# Shaping a minibinder for a Roadblock/LAMTOR2 domain-containing protein

The surface this binder covers is mostly helical, mixing nonpolar and charged side chains, with strands and loops supplying the rest. It belongs to a Roadblock/LAMTOR2 domain-containing protein from Zetaproteobacteria.

The target sequence, possibly one domain of that protein: MDKYKKACRDELEQLVAREANLNAALLCSVDGLPVAYAASVDIEADAIAAMCSSMLSLGDALAIQGGDDEECIQVVTQSRGHTVALIHAGTDMLLALMGSSELKLGMLLGHARKEVEIIIDLMSKSEQEKQQIEESKPATQKQPALLEELVKRVMQEAQNR

The starting design, an 83-residue minibinder with three helices: SRRELFRELFPVFKEVRELFFELVERFTGVSPRQKARARRFVQSLLILELVQAVGRGERDREAVHARLMDIVREDGVAALRSA

Predicted structure:
């Protein structure tokens, strides 16, 4: 069921272990949700994914100011101690790499490009496997009736009725 | 600290984002592509408001919740209903 998430996490763990100056690697949905991650330090993965998704989306919006066919290749932030690189990992995902400022930017981006290729391949194998399982959809139950009631009220207001 | 305030307010953002994503999932008459654009757009507006609230030192969780809900009601509905 979650083989692709485990495979991606294992790959990200190996990347972080291979590079001492790489503190974290996250695979996130473009909707700002963490899918798999590895870190050598304690991180708030949910928060990082939400911020990274928004930054990359703004990068895309900025890129099209130069032409409708333009795409954001990467977003980079640098602080005193850290460099973060964000790149697209297919159409629905992004990869975020967080390294110490001692890691040269070219090295960080090189890691990101190579890792994206690996991750896309892993997700492609999982997509074939997921299609085979689609008809036995796993049941995840959400339990506040209050949330569902709030959604119904907002949807009723949004509909033409 | 700002980091601590961010941690305290993030659950409020997460709750409101979940509500909007549920709204998008149930909204009819809108293509999957339009739904995806609405999710990305509104998530970005919500996280920006959270970041700005932290920058102001806002500690009133109810006020942050209300502003995030206003974004869903105004911008979220508009994004799903755009002509």
């Amino acid at each position: 069921m979650d083989k692709y998430k485990k495979a991606c996490r294992d790959e990200l763990e190996q990347l972080v272990a291979r590079e001492a100056n790489l503190n974290a690697a996250l695979l996130c949905s473009v909707d700002g949700l963490p899918v798999a991650y590895a870190a050598s330090v304690d991180i708030e993965a949910d928060a990082i994914a939400a911020m990274c998704s928004s930054m990359l989306s703004l990068g895309d919006a900025l890129a099209i100011q130069g032409g409708d066919d333009e795409e954001c290749i990467q977003v980079v932030t640098q602080s005193r101690g850290h460099t973060v690189a964000l790149i697209h990992a297919g159409t629905d995902m992004l990869l975020a790499l967080m390294g110490s400022s001692e890691l040269k930017l070219g090295m960080l981006l090189g890691h990101a490009r190579k890792e994206v290729e690996i991750i896309i391949d892993l997700m492609s194998k999982s997509e074939q496997e997921k299609q085979q399982i689609e008809e036995s959809k796993p049941a995840t139950q959400k339990q506040p009736a209050l949330l569902e009631e709030l959604v119904k009220r907002v949807m009723q207001e949004a509909q033409n009725r | 600290s700002r980091r601590e305030l961010f941690r305290e307010l993030f659950p409020v953002f997460k709750e409101v984002r979940e509500l909007f994503f549920e709204l998008v999932e149930r909204f009819t008459g809108v293509s999957p592509r339009q739904k995806a654009r609405a999710r990305r757009f509104v998530q970005s507006l919500l996280i920006l408001e959270l970041v700005q609230a932290v920058g102001r030192g806002e500690r009133d969780r109810e006020a942050v919740h209300a502003r995030l809900m206003d974004i869903v009601r105004e911008d979220g509905v508009a994004a799903l209903r755009s002509a």

All structures and binding outcomes here are computed, not measured. Each variant is made from the best design so far, the current lead, and compared with it.

## 1. H65F

Would H65F likely compromise the binder's hold on the target? Unlikely; the predicted hold stays about the same. Phenylalanine replaces a more polar ring in helix 3, but the binder finds no reliable placement with either. The starting design remains the current lead.

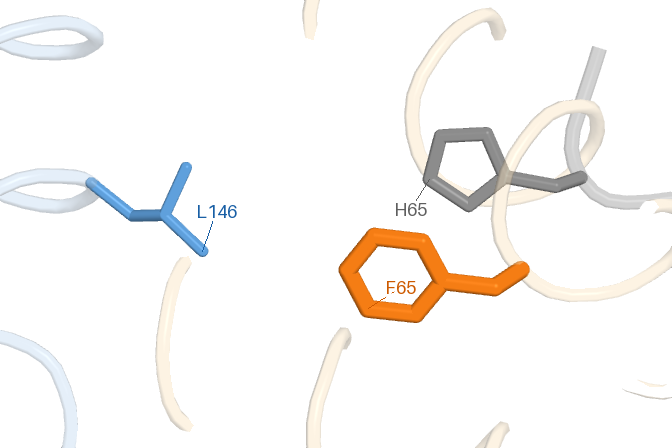
H65F with target L146, showing the old side chain in gray, the new in orange and the target in blue. The close-ups each come from a single predicted structure, whose polar contacts are dashed; only those that persist from model to model count as bonds in the text.

## 2. F6Y+E18R+F21I+R81L

Would the binder bind better or worse after F6Y+E18R+F21I+R81L? Worse, according to the prediction. R81L lies in helix 3 and the others in helix 1. Neither design docks convincingly, so contacts cannot explain the decline or single out a mutation. The set is dropped.

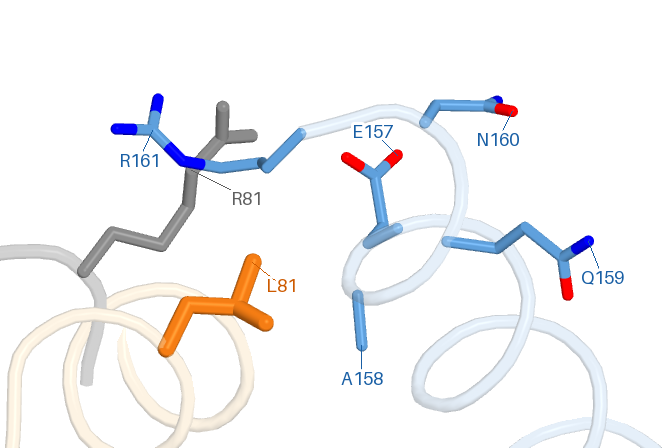
R81L with target residues E157 through R161.

## 3. E22D

What does E22D do to affinity? It has no discernible predicted effect. The shorter side chain keeps its negative charge in helix 1 and forms no lasting contact with the target. The current lead keeps glutamate.

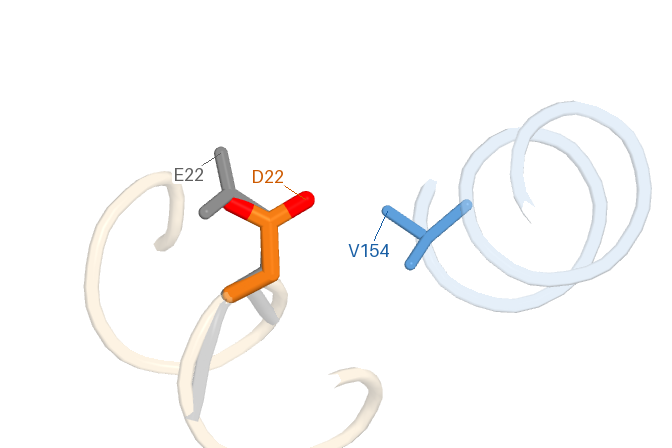
E22D with target V154, the old binder overlaid on the new pose.

## 4. A36M

Would A36M help or hurt the interaction? It is predicted to help. The alanine design has no settled pose, whereas methionine in helix 2 rests against target V30, D31 and D92. Its long, flexible side chain plausibly reaches a surface that a methyl group cannot. This variant becomes the current lead.

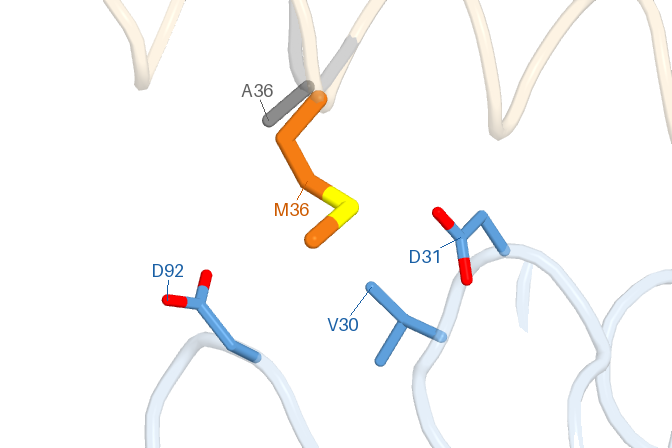
A36M with target V30, D31 and D92, the old binder overlaid on the new pose.

## 5. Q43N+S44T

Would Q43N+S44T loosen the binder's hold? Unlikely; the modelled hold tightens greatly. In helix 2, binder Q43 touches target D31 and A50 and hydrogen-bonds to the A50 backbone. The shorter N43 keeps that bond and the D31 contact, and adds a hydrogen bond to target S54. Binder T44 lies against S54, as serine does before it.

The added bond may matter, as may threonine's extra methyl group, but the mutations are not tested separately. Both carry forward, although binder L23 loses contact with target L150.

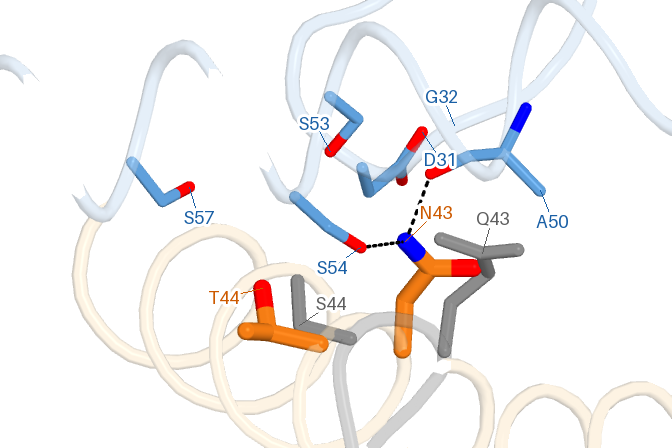
Q43N+S44T with target residues including D31, A50, S53 and S54.

## 6. V77Q

Is binding better or worse after V77Q? Neither; it is expected to be similar. The pose shifts, but neither valine nor the polar glutamine consistently reaches the target from this helix 3 position. Valine stays.

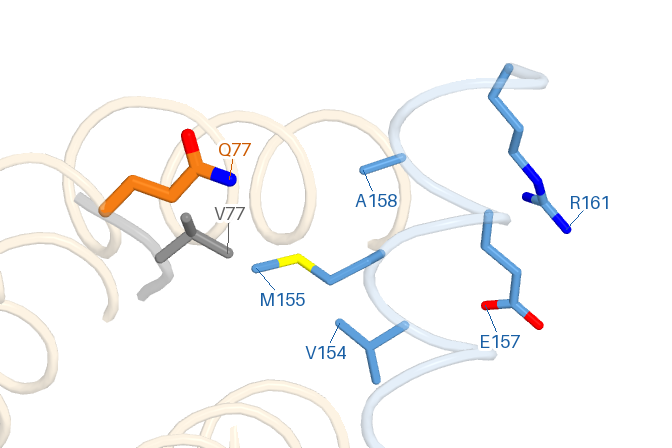
V77Q with target V154, M155, E157, A158 and R161.

## 7. F6Y

How does affinity respond to F6Y alone? Predicted affinity decreases. Binder F6, in helix 1, nestles against target A47 and M51, while tyrosine keeps only M51. Its hydroxyl may suit this nonpolar patch poorly. New contacts elsewhere, from binder F10, E15 and L19 to target A50, Q143 and L146 respectively, evidently do not compensate. Phenylalanine stays.

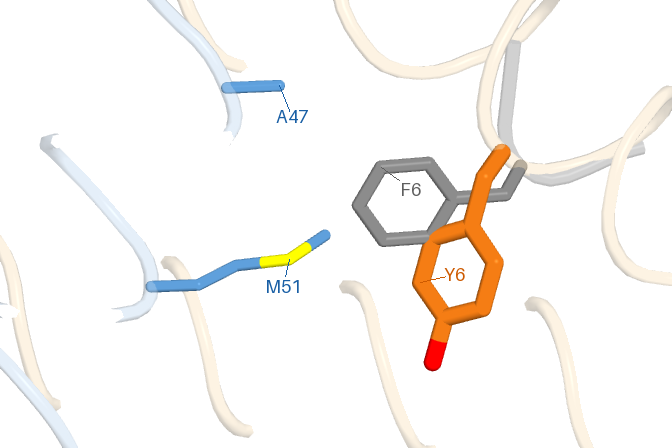
F6Y with target A47 and M51.

## 8. V77N

Would V77N help or hurt? Neither, really, in the prediction. The binder repositions, and asparagine meets target L147 and V151 where valine has no regular partner. Binder L23 also gains target L150, and binder F27 gains target Q143 and L146. More contact need not mean a better design, and the current lead is unchanged.

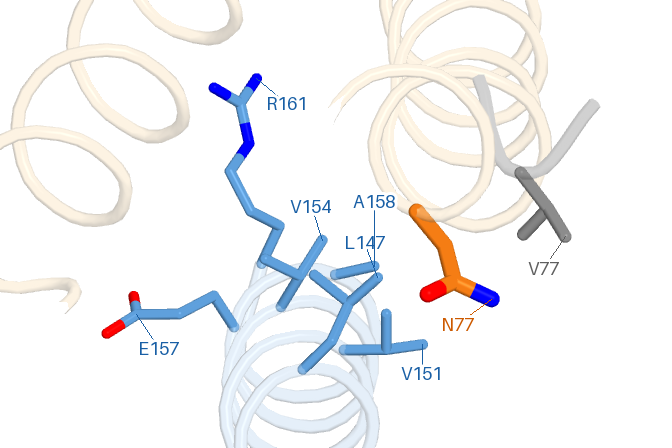
V77N with target residues including L147 and V151.

## 9. R2E+L19Y+I47M+H65F

Would R2E+L19Y+I47M+H65F compromise the hold? Probably not; the computed hold tightens. In helix 1, position 2 stays off the interface, but tyrosine replaces an unengaged L19, lying against target R153, V154 and E157 and hydrogen-bonding to the backbones of R153 and V154. In helix 2, M47 covers target A50, M51 and S54, just like isoleucine. In helix 3, F65 meets target R161, which histidine does not hold.

The pose also shifts: binder F10 gains target A50, binder L23 trades target V151 for L150 and R153, and binder F6 loses target A47. The new aromatic contacts are a plausible explanation, though no mutation can take sole credit. All four carry forward.

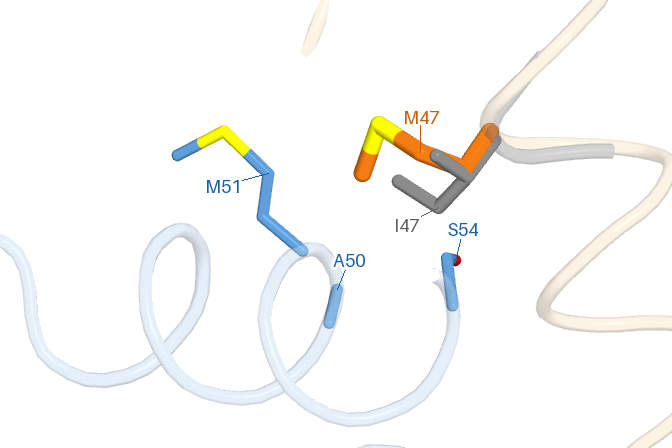
I47M with target A50, M51 and S54.

## 10. E15D+R39Y

Would the binder bind better or worse after E15D+R39Y? Far worse, the prediction says. Binder E15, in helix 1, forms a salt bridge with target R161 that the shorter aspartate loses. Binder R39, in helix 2, forms another with target D31; tyrosine still touches D31 but offers no opposite charge.

Binder F21, M36 and V77 also lose target L33, D92 and L147 respectively. The broken charge pairs are likely causes, though their shares are unknown. Neither mutation is kept.

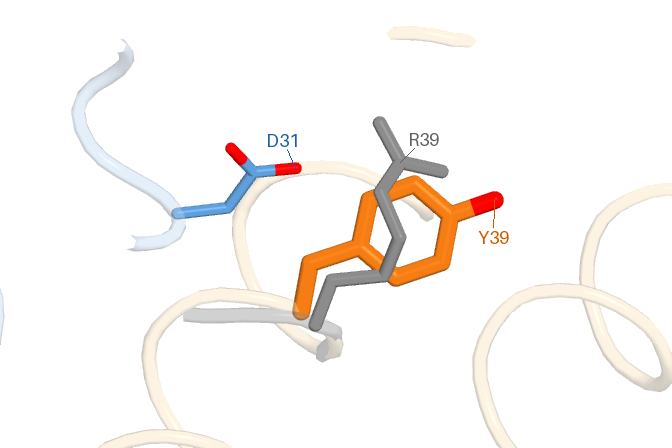
R39Y with target D31, the old binder overlaid on the new pose.

## 11. E18G

What effect does E18G have on affinity? Computed affinity increases. Neither residue at this helix 1 position engages the target, and glycine usually destabilizes helices, so direct contacts do not explain the gain.

Nearby, binder Y19 gives up its hydrogen bonds to the target backbone and gains target A158, binder L23 trades target R153 for V151, and binder R26 reaches target L150. The helix may be settling a little differently. This variant becomes the current lead.

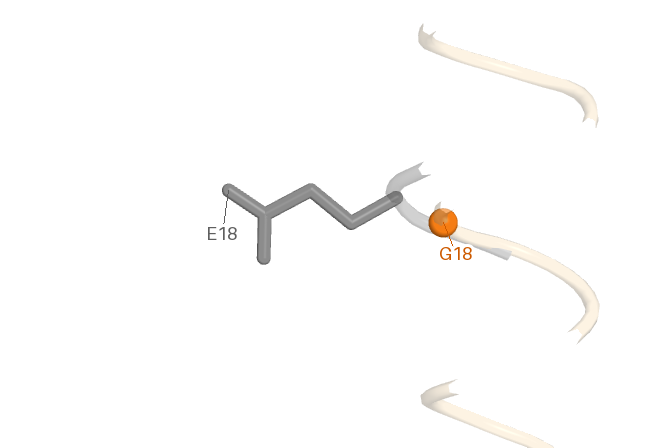
E18G, with no target residue near enough to draw.

## 12. R17D

Does R17D help or hurt the interaction? It is predicted to hurt badly. Binder R17, in helix 1, hydrogen-bonds to the backbone of target G32, whereas aspartate only grazes target L33. It probably lacks the reach, and its negative charge may be unwelcome near target D31 and D46.

The salt bridge from binder R7 to target E44 also goes, and binder F10 and K14 stop packing against target A50 and D46. New contacts from binder E22 and R40 to target V154 and S57 do not make up for this. Arginine stays.

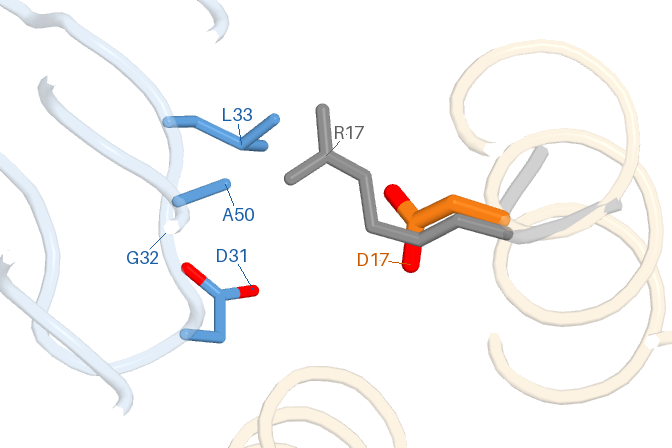
R17D with target D31, G32, L33 and A50.

## 13. A83S

Would A83S weaken the hold? Unlikely; the modelled hold is much the same. The binder's terminal alanine only brushes target K142, so little seems lost when serine lets go. Binder R40 gains a hydrogen bond to target S57 without evident benefit, and the current lead stands.

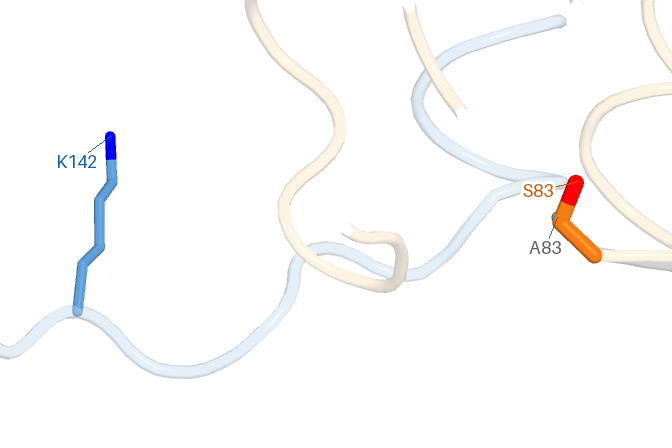
A83S with target K142.

## 14. V77N

Is binding better or worse with V77N in the current lead? Worse, as modelled. Binder V77 now sits against target V151, while asparagine touches L147 instead. Binder R26 loses target L150 and its salt bridge to E157, and binder E62 loses its bridge to target R161, although binder L23 and R73 gain target L147 and V151.

Polar replacements are tolerated in variants 6 and 8, where valine has no steady partner. The cost here may arise because it has since acquired a nonpolar one. Valine stays.

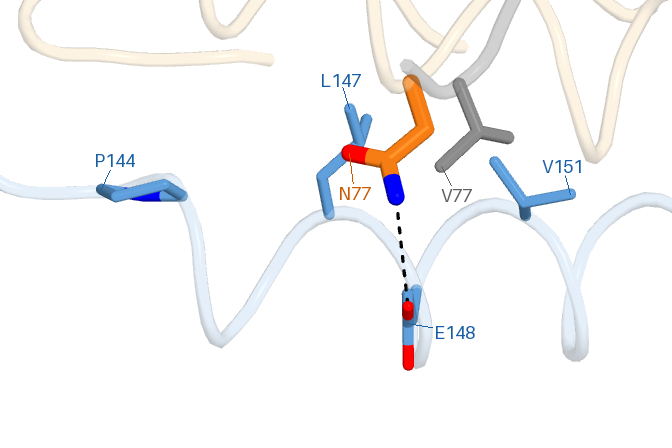
V77N with target P144, L147, E148 and V151.

## 15. L80V

How does L80V affect affinity? Predicted affinity decreases. Binder L80, in helix 3, leans on target L147, and valine appears too short to do so. The pose shifts, breaking the salt bridge from binder R7 to target E44 and parting binder Y19 and L23 from target A158 and V151. Leucine stays.

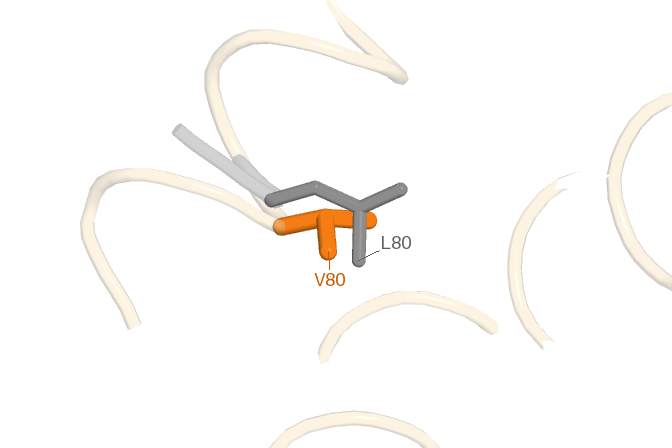
L80V, the old binder overlaid on the new pose, with no target residue near enough to draw.

## What this target wants from a binder

The best design is variant 11, predicted to bind far better than the start. It carries R2E+E18G+L19Y+A36M+Q43N+S44T+I47M+H65F.

Its sequence: SERELFRELFPVFKEVRGYFFELVERFTGVSPRQKMRARRFVNTLLMLELVQAVGRGERDREAVFARLMDIVREDGVAALRSA

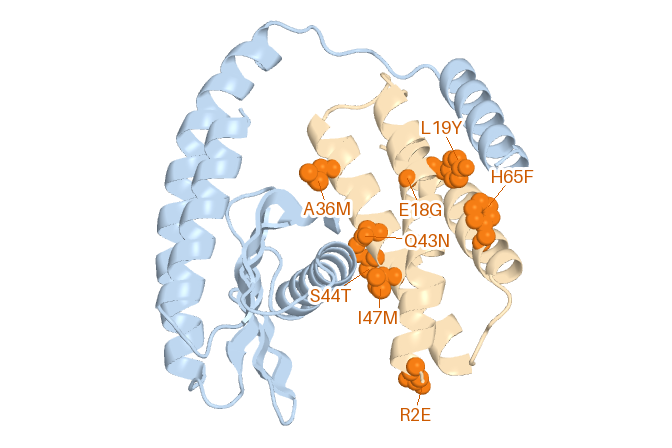
The final complex, with the target pale blue, the binder pale orange and side chains that differ from the start as orange spheres.

Around target A47, A50 and M51, the predictions favor nonpolar side chains: binder F6, F10, F13 and M47. Beside them, compact polar residues fit, with binder N43 hydrogen-bonding to target S53, S54 and the A50 backbone, and binder T44 resting on S54. Along target V30 to L33, they favor reach: binder M36 for packing, R39 to pair with target D31, and R17 to bond with the target G32 backbone.

On the target helix running through L147 to A158, they favor aromatic and aliphatic cover from binder Y19, L23, F27, F65, M69, V77 and L80. Salt bridges complete the interface: binder R7, K14, R26, R40 and R81 pair with target E44, D46, E157, D60 and E148 respectively, and binder E15 and E62 with target R161.

The predictions argue against adding a hydroxyl at binder position 6, putting an acid at 17, shortening 80, or placing asparagine at 77 once valine is engaged. They also disfavor giving up the salt bridges at 15 and 39 together. Away from direct contact, they prefer glycine to glutamate at 18, for reasons that remain uncertain.